# A helical minibinder against a GIY-YIG domain protein

The target was a GIY-YIG domain-containing protein from the Methanomicrobiaceae. Its site combined the helical residues S46, R47, R49, R50, H51 and S53 with loop residues including Q42, A43, K60, K61, R63, W64, S108 and D109.

Target sequence: MNEKGIYCLVFRNPGTTLGIGSLGDVEFSPGWHIYVGSALGQAGFSRVRRHVSLSVEKNKKPRWHVDYLLTSAYFELESVFCGKTAERLECILAGLLGGENVPGFGCSDCRCGSHFFHRDDNPEDEVRSAFEALNLPVHMKKIK

Starting binder, 86 residues: MSEEEEELWAMAREVVREAGEDLRGLLEELQRKREAVRAANPQAMRIFEMIVRRIKRARDPREREELFDDLEDVIYLLLELAEEQQ

Structure prediction before any mutation:
Amino acid sequence: MNEKGIYCLVFRNPGTTLGIGSLGDVEFSPGWHIYVGSALGQAGFSRVRRHVSLSVEKNKKPRWHVDYLLTSAYFELESVFCGKTAERLECILAGLLGGENVPGFGCSDCRCGSHFFHRDDNPEDEVRSAFEALNLPVHMKKIK
Amino acid sequence: MSEEEEELWAMAREVVREAGEDLRGLLEELQRKREAVRAANPQAMRIFEMIVRRIKRARDPREREELFDDLEDVIYLLLELAEEQQ
């Protein structure tokens, strides 16, 4: 049906505090944030297209941690990175990124500490390098 | 609608009974548009059935949560495909 793999969403944000479902109120430093996700289900990367659509339309109640960001006026989705794979590599990719993060964000179903990382500077080159370190050809699309 | 298809929709409603209102609403919309969905991509309905059956069998809460996410993604995809044909 659709290609499958792992992906990153790169957000830009001012400093803000948001309620993130089960995590409660979370304080986000200004700058950029990187969300690491997987699209290994039967619908593949259509999930990523829906993330992009939600960031524009903001037309449903949040369900997942990332939905709270996609529907927030404070987080702008700047770019999307997709790497095709049949393997569950999202936690390895998160480990390659590392650094300052939001504990527990996006990882309720895995053993990672977080799938959401903060950067003071634009991280797009860093994200591309992380996909390349996994030997995954990466496709990037600017949203904004 | 065939007897086999009626059984599929009944099973789908059963497995999403505990799900949130959004997913149950998506299932209702999918059922209402089933003819357009079938016309757009007959093979896609088999994927929908496979996920529904996996949810029915799954016992592990983490696996069930992932399957519900997959189901939601598939329903959105099916509705998107039907809309593109109209």
């Amino acid at each position: 049906m659709n290609e499958k793999g792992i992906y990153c969403l790169v957000f830009r944000n001012p400093g803000t505090t948001l309620g993130i479902g089960s995590l409660g109120d979370v304080e986000f430093s200004p700058g950029w944030h990187i969300y690491v996700g997987s699209a290994l289900g039967q619908a593949g990367f259509s999930r990523v297209r829906r993330h992009v659509s939600l960031s524009v339309e903001k037309n449903k109640k949040p369900r997942w941690h990332v939905d709270y960001l996609l529907t927030s006026a404070y987080f702008e989705l700047e770019s999307v990175f997709c790497g095709k794979t049949a393997e569950r590599l999202e936690c390895i990719l998160a480990g390659l990124l590392g650094g300052e993060n939001v504990p527990g964000f996006g990882c309720s179903d895995c053993r990672c500490g977080s799938h959401f990382f903060h950067r003071d500077d634009n991280p797009e080159d860093e994200v591309r390098s992380a996909f390349e370190a996994l030997n995954l050809p990466v496709h990037m699309k600017k949203i904004k | 609608m065939s007897e086999e298809e009626e059984e599929l929709w009944a099973m789908a409603r059963e497995v999403v009974r505990e799900a949130g209102e959004d997913l149950r609403g998506l299932l209702e919309e999918l059922q209402r548009k089933r003819e357009a969905v079938r016309a757009a991509n007959p093979q896609a309905m088999r994927i929908f059935e496979m996920i529904v059956r996996r949810i029915k069998r799954a016992r592990d809460p983490r696996e069930r949560e992932e399957l519900f996410d997959d189901l939601e993604d598939v329903i959105y995809l099916l509705l998107e495909l039907a809309e593109e044909q109209q």

The binder met the site mainly through helix 4, with help from helix 3. Each mutant was made from the best design so far, called the baseline, and compared with it. All structures and effects on binding were a prediction model's estimates, and none was measured.

## Helix 4 and the basic patch

The first edit was D69E, in helix 4. The binder's D69 had formed a salt bridge with target R63, and had both hydrogen-bonded to and rested against target W64. Engineered into the starting design, the edit tightened predicted binding, and this mutant became the baseline. E69 still lay against W64, but now packed on target R47 and paired with the charges of R47 and R50. The extra methylene probably let the side chain reach these helical arginines. Nearby, binder E65 took over the salt bridge to R63, the backbone of binder A19 hydrogen-bonded to R63, and binder F68 settled against W64, while helix 3 lost some contact.

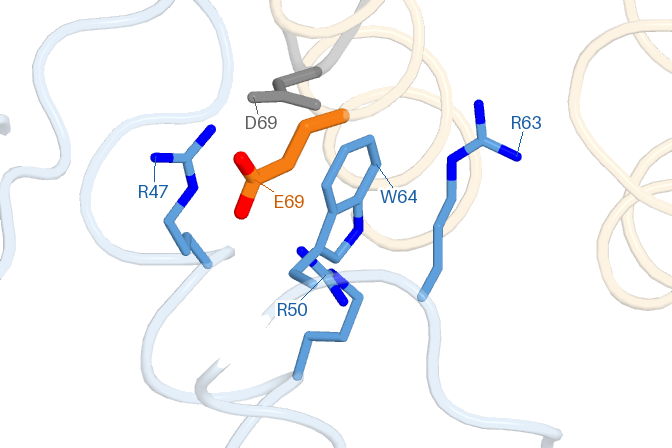
D69E beside target R47, R50, R63 and W64, with the old side chain gray, the new one orange and target residues blue. Only one of the repeated predictions is pictured each time, with dashes for its possible hydrogen bonds; the text goes by what most predictions agree on, which may be fewer bonds.

E72D shortened a binder glutamate that had packed on target R50, formed salt bridges with R50 and K60, and hydrogen-bonded to W64. When it was introduced, predicted binding weakened. D72 kept the R50 bridge and touched W64, but lost K60 and the hydrogen bond; the recent contacts of binder A19, E65 and F68 also disappeared. Aspartate had the same charge but apparently too little reach.

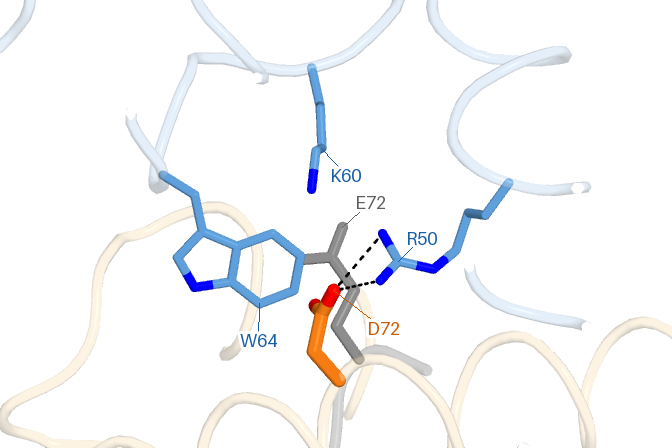
E72D with target R50, K60 and W64.

E65R reversed the charge of the binder residue paired with target R63. Taken alone, this mutant was predicted to bind less tightly than the baseline. R65 only grazed target S108, and binder E69 lost its packing on R47 and its bridge to R50. Exchanging an attraction to R63 for a like charge plausibly unsettled the neighboring contacts.

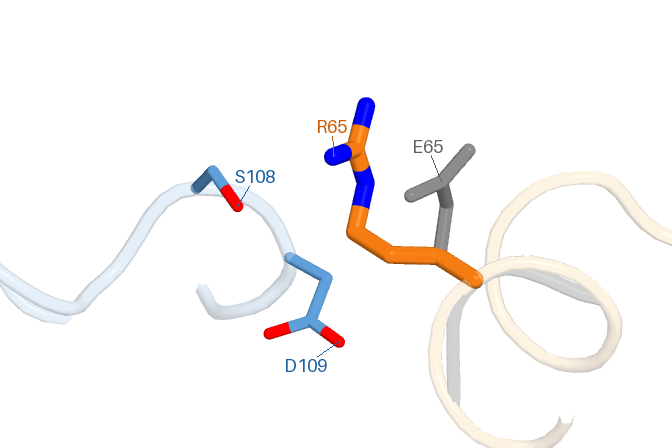
E65R near target S108 and D109, with the old binder laid onto the new pose.

L77N replaced a helix 4 leucine that had rested on target A43 and S46. Built into the baseline, it sharply loosened predicted binding. The mutant could not be placed reliably on the target, so its contacts were unknown. Leucine can cover small residues without needing hydrogen bonds, whereas asparagine probably put an unsatisfied amide there and also favored the helix less.

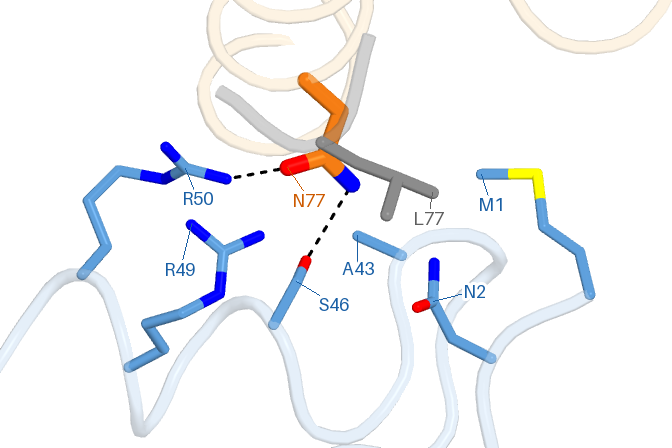
L77N with target A43, S46 and their neighbors.

E72R put a positive charge in place of the binder glutamate that engaged target R50, K60 and W64. With this edit, binding was expected to weaken greatly. No dependable binding mode emerged. Arginine would have faced the very charges that glutamate had attracted, which may explain why reversal cost more than shortening.

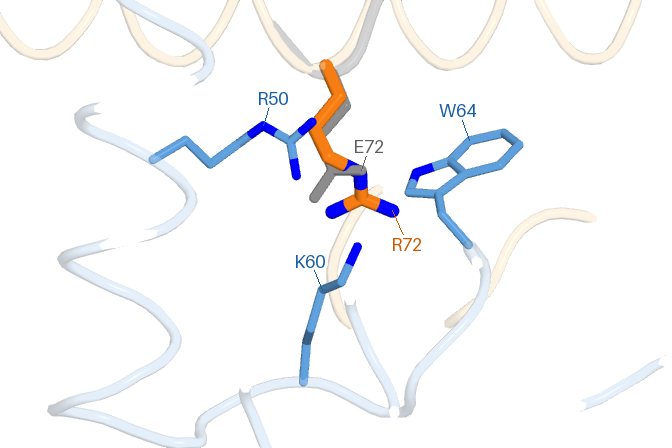
E72R laid onto the earlier design's pose, beside target R50, K60 and W64.

## The aromatic positions and their neighbors

Y76F removed the hydroxyl from a binder ring lying on target R49, R50 and S53. On its own, this mutant was predicted to bind more tightly, and it became the baseline, carrying D69E with it. F76 kept the same partners, so the contacts did not explain the gain. Possibly the hydroxyl had been costly to withdraw from water, and the ring alone sufficed to cover the arginine side chains.

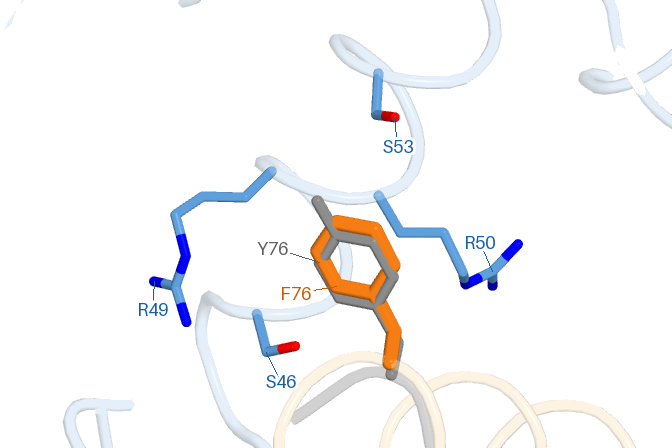
Y76F against target S46, R49, R50 and S53.

I51L, R62N and F68G came together. Binder I51, in helix 3, had brushed target Q42; in helix 4, R62 had hydrogen-bonded to the backbone of target S108 and F68 had packed on W64. Engineered into the baseline, the set loosened modelled binding severely. None of the new residues held a lasting contact, and binder E65 and L77 lost R63 and A43, respectively. Glycine removed a ring and may have destabilized the helix, but its share of the loss could not be isolated.

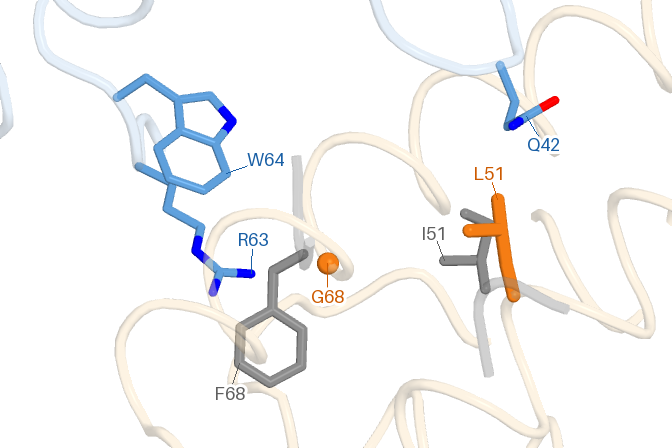
F68G and I51L with target Q42, R63 and W64.

The next mutant combined R62S, E72D and D73V. Binder R62 had reached target S108, and E72 had engaged R50, K60 and W64. Binder D73 had packed on R47, bridged to R47 and R50, and made a hydrogen bond involving the backbone with S46. Once these edits were introduced, predicted binding fell steeply, and no trustworthy arrangement was found. E72D had already been unfavorable alone; removing a neighboring carboxylate from the arginines likely compounded it.

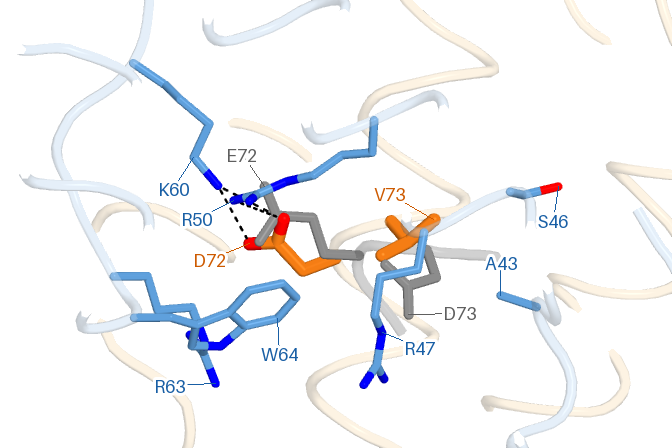
D73V and E72D with target S46, R47, R50, K60 and W64.

E66H, E72F and F76W altered a binder acid close to the like-charged target D109, the glutamate bridging R50 and K60, and the ring on R49, R50 and S53. Taken together, they were expected to bind far less tightly than the baseline. H66 scarcely met D109, F72 lay against R50, R63 and W64 without salt bridges, and W76 retained only R50. Added aromatic bulk seemingly could not replace charge pairing and fit, although no edit could be singled out.

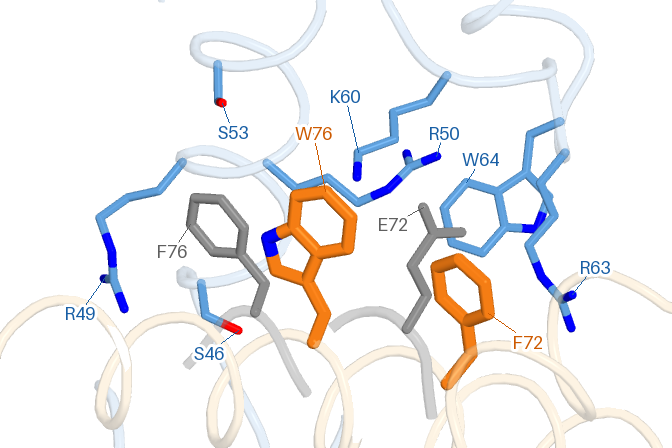
E72F and F76W with target R49, R50, S53, K60, R63 and W64.

G20Y, E66L and E72K changed a binder loop glycine skimming target R63, the acid near D109, and again the partner of R50 and K60. Placed in the baseline, they greatly loosened predicted binding and left the pose uncertain. Lysine probably met the same repulsion as arginine had at position 72, obscuring any effect of the other edits.

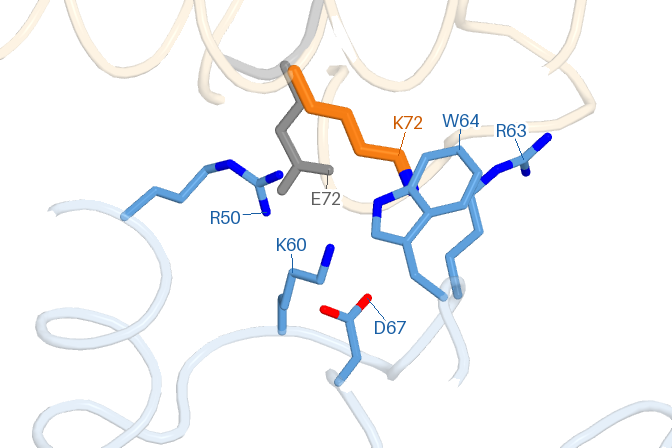
E72K laid onto the earlier design's pose, near target R50, K60, R63 and W64.

F76G removed the binder side chain covering target R49, R50 and S53. With glycine introduced, computed binding became much weaker. G76 made no persistent contact, and binder A19 lost its bond to R63. The ring's packing therefore seemed important, though glycine may also have loosened the helix.

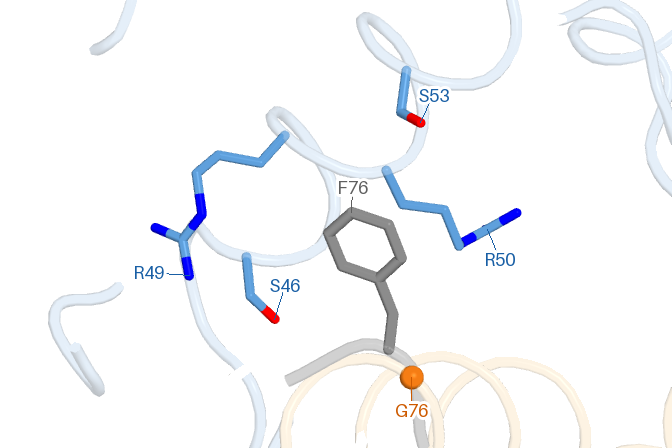
F76G with target S46, R49, R50 and S53.

F68L, E69D and E72D shrank the binder residues around target W64; E69 had also bridged to R47 and R50, and E72 to R50 and K60. This mutant was predicted to bind far less tightly than the baseline. L68 only brushed R63, D69 returned to its original partners R63 and W64, and D72 paired with R50 and R63. Binder F76 also lost R49. With the acids still present, the result agreed with earlier signs that length mattered at positions 69 and 72.

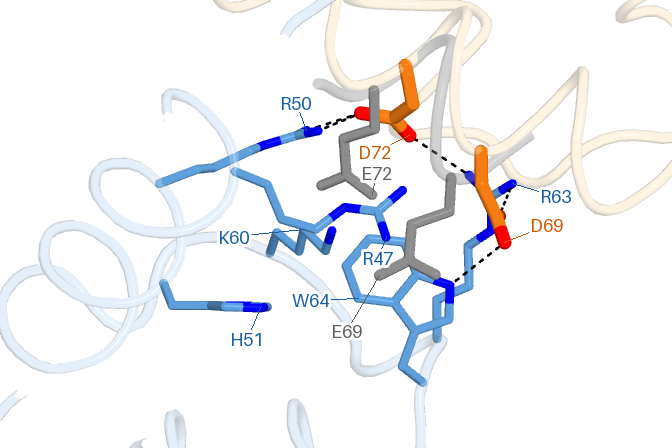
E69D and E72D with target R47, R50, K60, R63 and W64.

## Helix 4 and the surrounding helices

L30I, M50D and E69Q were made together. Binder L30, in helix 2, and M50, in helix 3, had no regular contact with the target, while E69 had packed on R47 and W64 and bridged to R47 and R50. Engineered into the baseline, the edits tightened predicted binding, and all three were carried forward.

I30 stayed clear of the target and D50 grazed Q42. Q69 kept the packing on R47 and W64 without the salt bridges, suggesting that reach mattered more than charge here. Binder R54 gained a hydrogen bond to Q42, and binder E65 replaced E72 as the hydrogen-bond partner of W64, while F68 and L77 lost packing. No single edit could be credited.

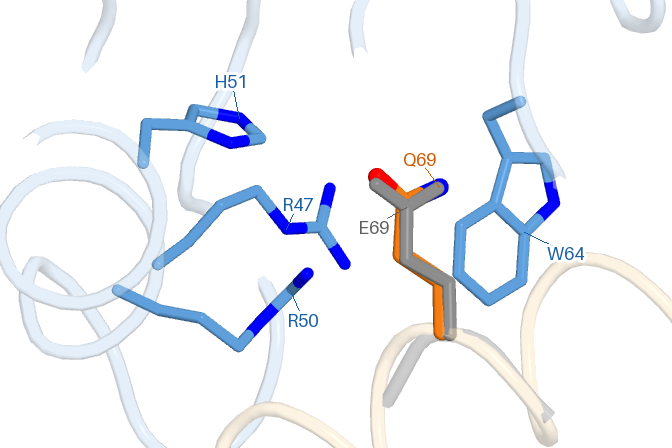
E69Q with target R47, R50, H51 and W64.

M11N changed a helix 1 methionine with no sustained target contact. When it was introduced, predicted binding stayed about the same, and the baseline was retained. N11 was likewise away from the interface, which probably explained the tolerance.

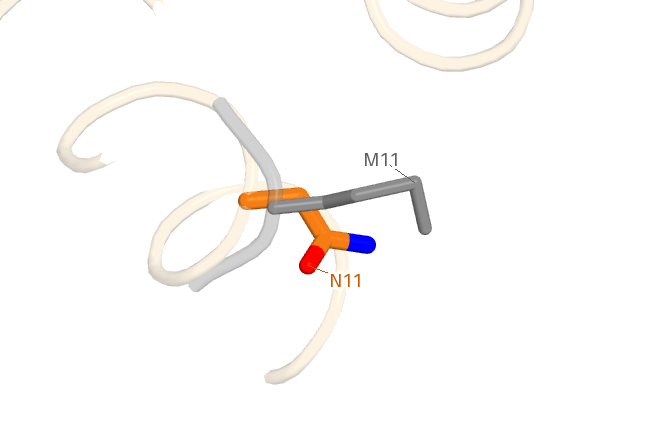
M11N, with no target residue close enough to be drawn.

D22V replaced a helix 2 aspartate that had rested on target K60 and hydrogen-bonded to the backbone of K61. Taken alone, this mutant was expected to bind less tightly than the baseline. V22 still touched K60, but its hydrocarbon side chain could not make the hydrogen bond, the likely source of the loss.

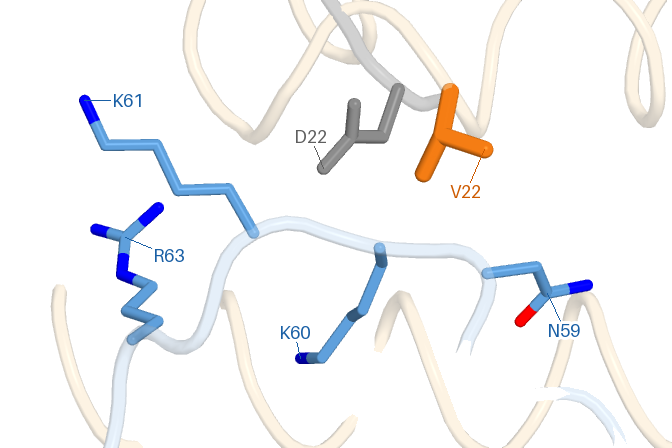
D22V with target N59, K60, K61 and R63.

R62G, F68R and F76M changed binder residues that had lightly touched target S108 and D109, brushed W64, and covered R49, R50 and S53, respectively. Built into the baseline, they loosened predicted binding drastically. The binder adopted a different pose, with G62 skimming target R88, R68 bridging to D109, and M76 on R63 and W64. Losing the ring at position 76 may have freed the helix to move, and the new salt bridge evidently did not compensate.

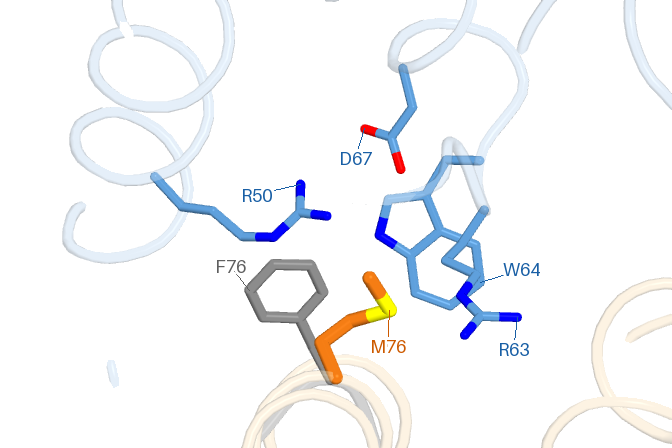
F76M near target R50, R63, W64 and D67, with the old binder laid onto the new pose.

## The whole interface

The best design carried L30I, M50D, Y76F and Q69, reached through D69E and then E69Q. It was predicted to bind far better than the start, with a confidently modelled interface.

Final binder: MSEEEEELWAMAREVVREAGEDLRGLLEEIQRKREAVRAANPQAMRIFEDIVRRIKRARDPREREELFQDLEDVIFLLLELAEEQQ

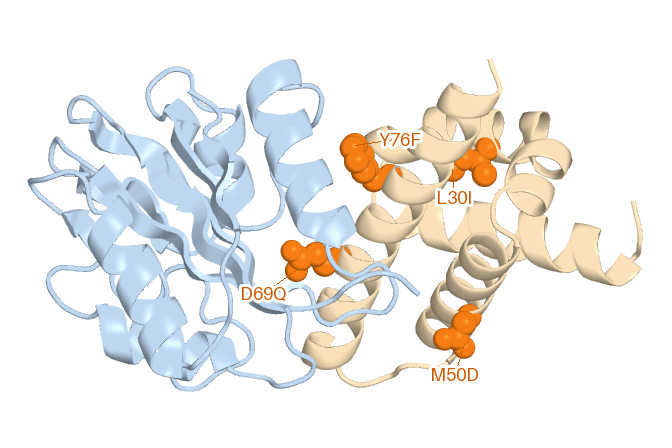
The final complex, with the target pale blue, the binder pale orange and side chains differing from the start as orange spheres.

The predictions favored a helix presenting acids and a well-fitted ring to this basic site. Binder position 72 called for glutamate, reaching target R50 and K60, and position 76 for phenylalanine over R49, R50 and S53. Position 69 favored the length of glutamate or glutamine against R47 and W64. Binder E65, D22 and L77 each fared better than the replacement tried. Binder D70 and D73 paired with target R47, D73 also with R50, and E80 with R49, although none was tested alone.

The predictions argued against positive charges at binder positions 65 and 72, short acids at 69 and 72, glycine at 76, asparagine at 77, and giving up the hydrogen bond from position 22.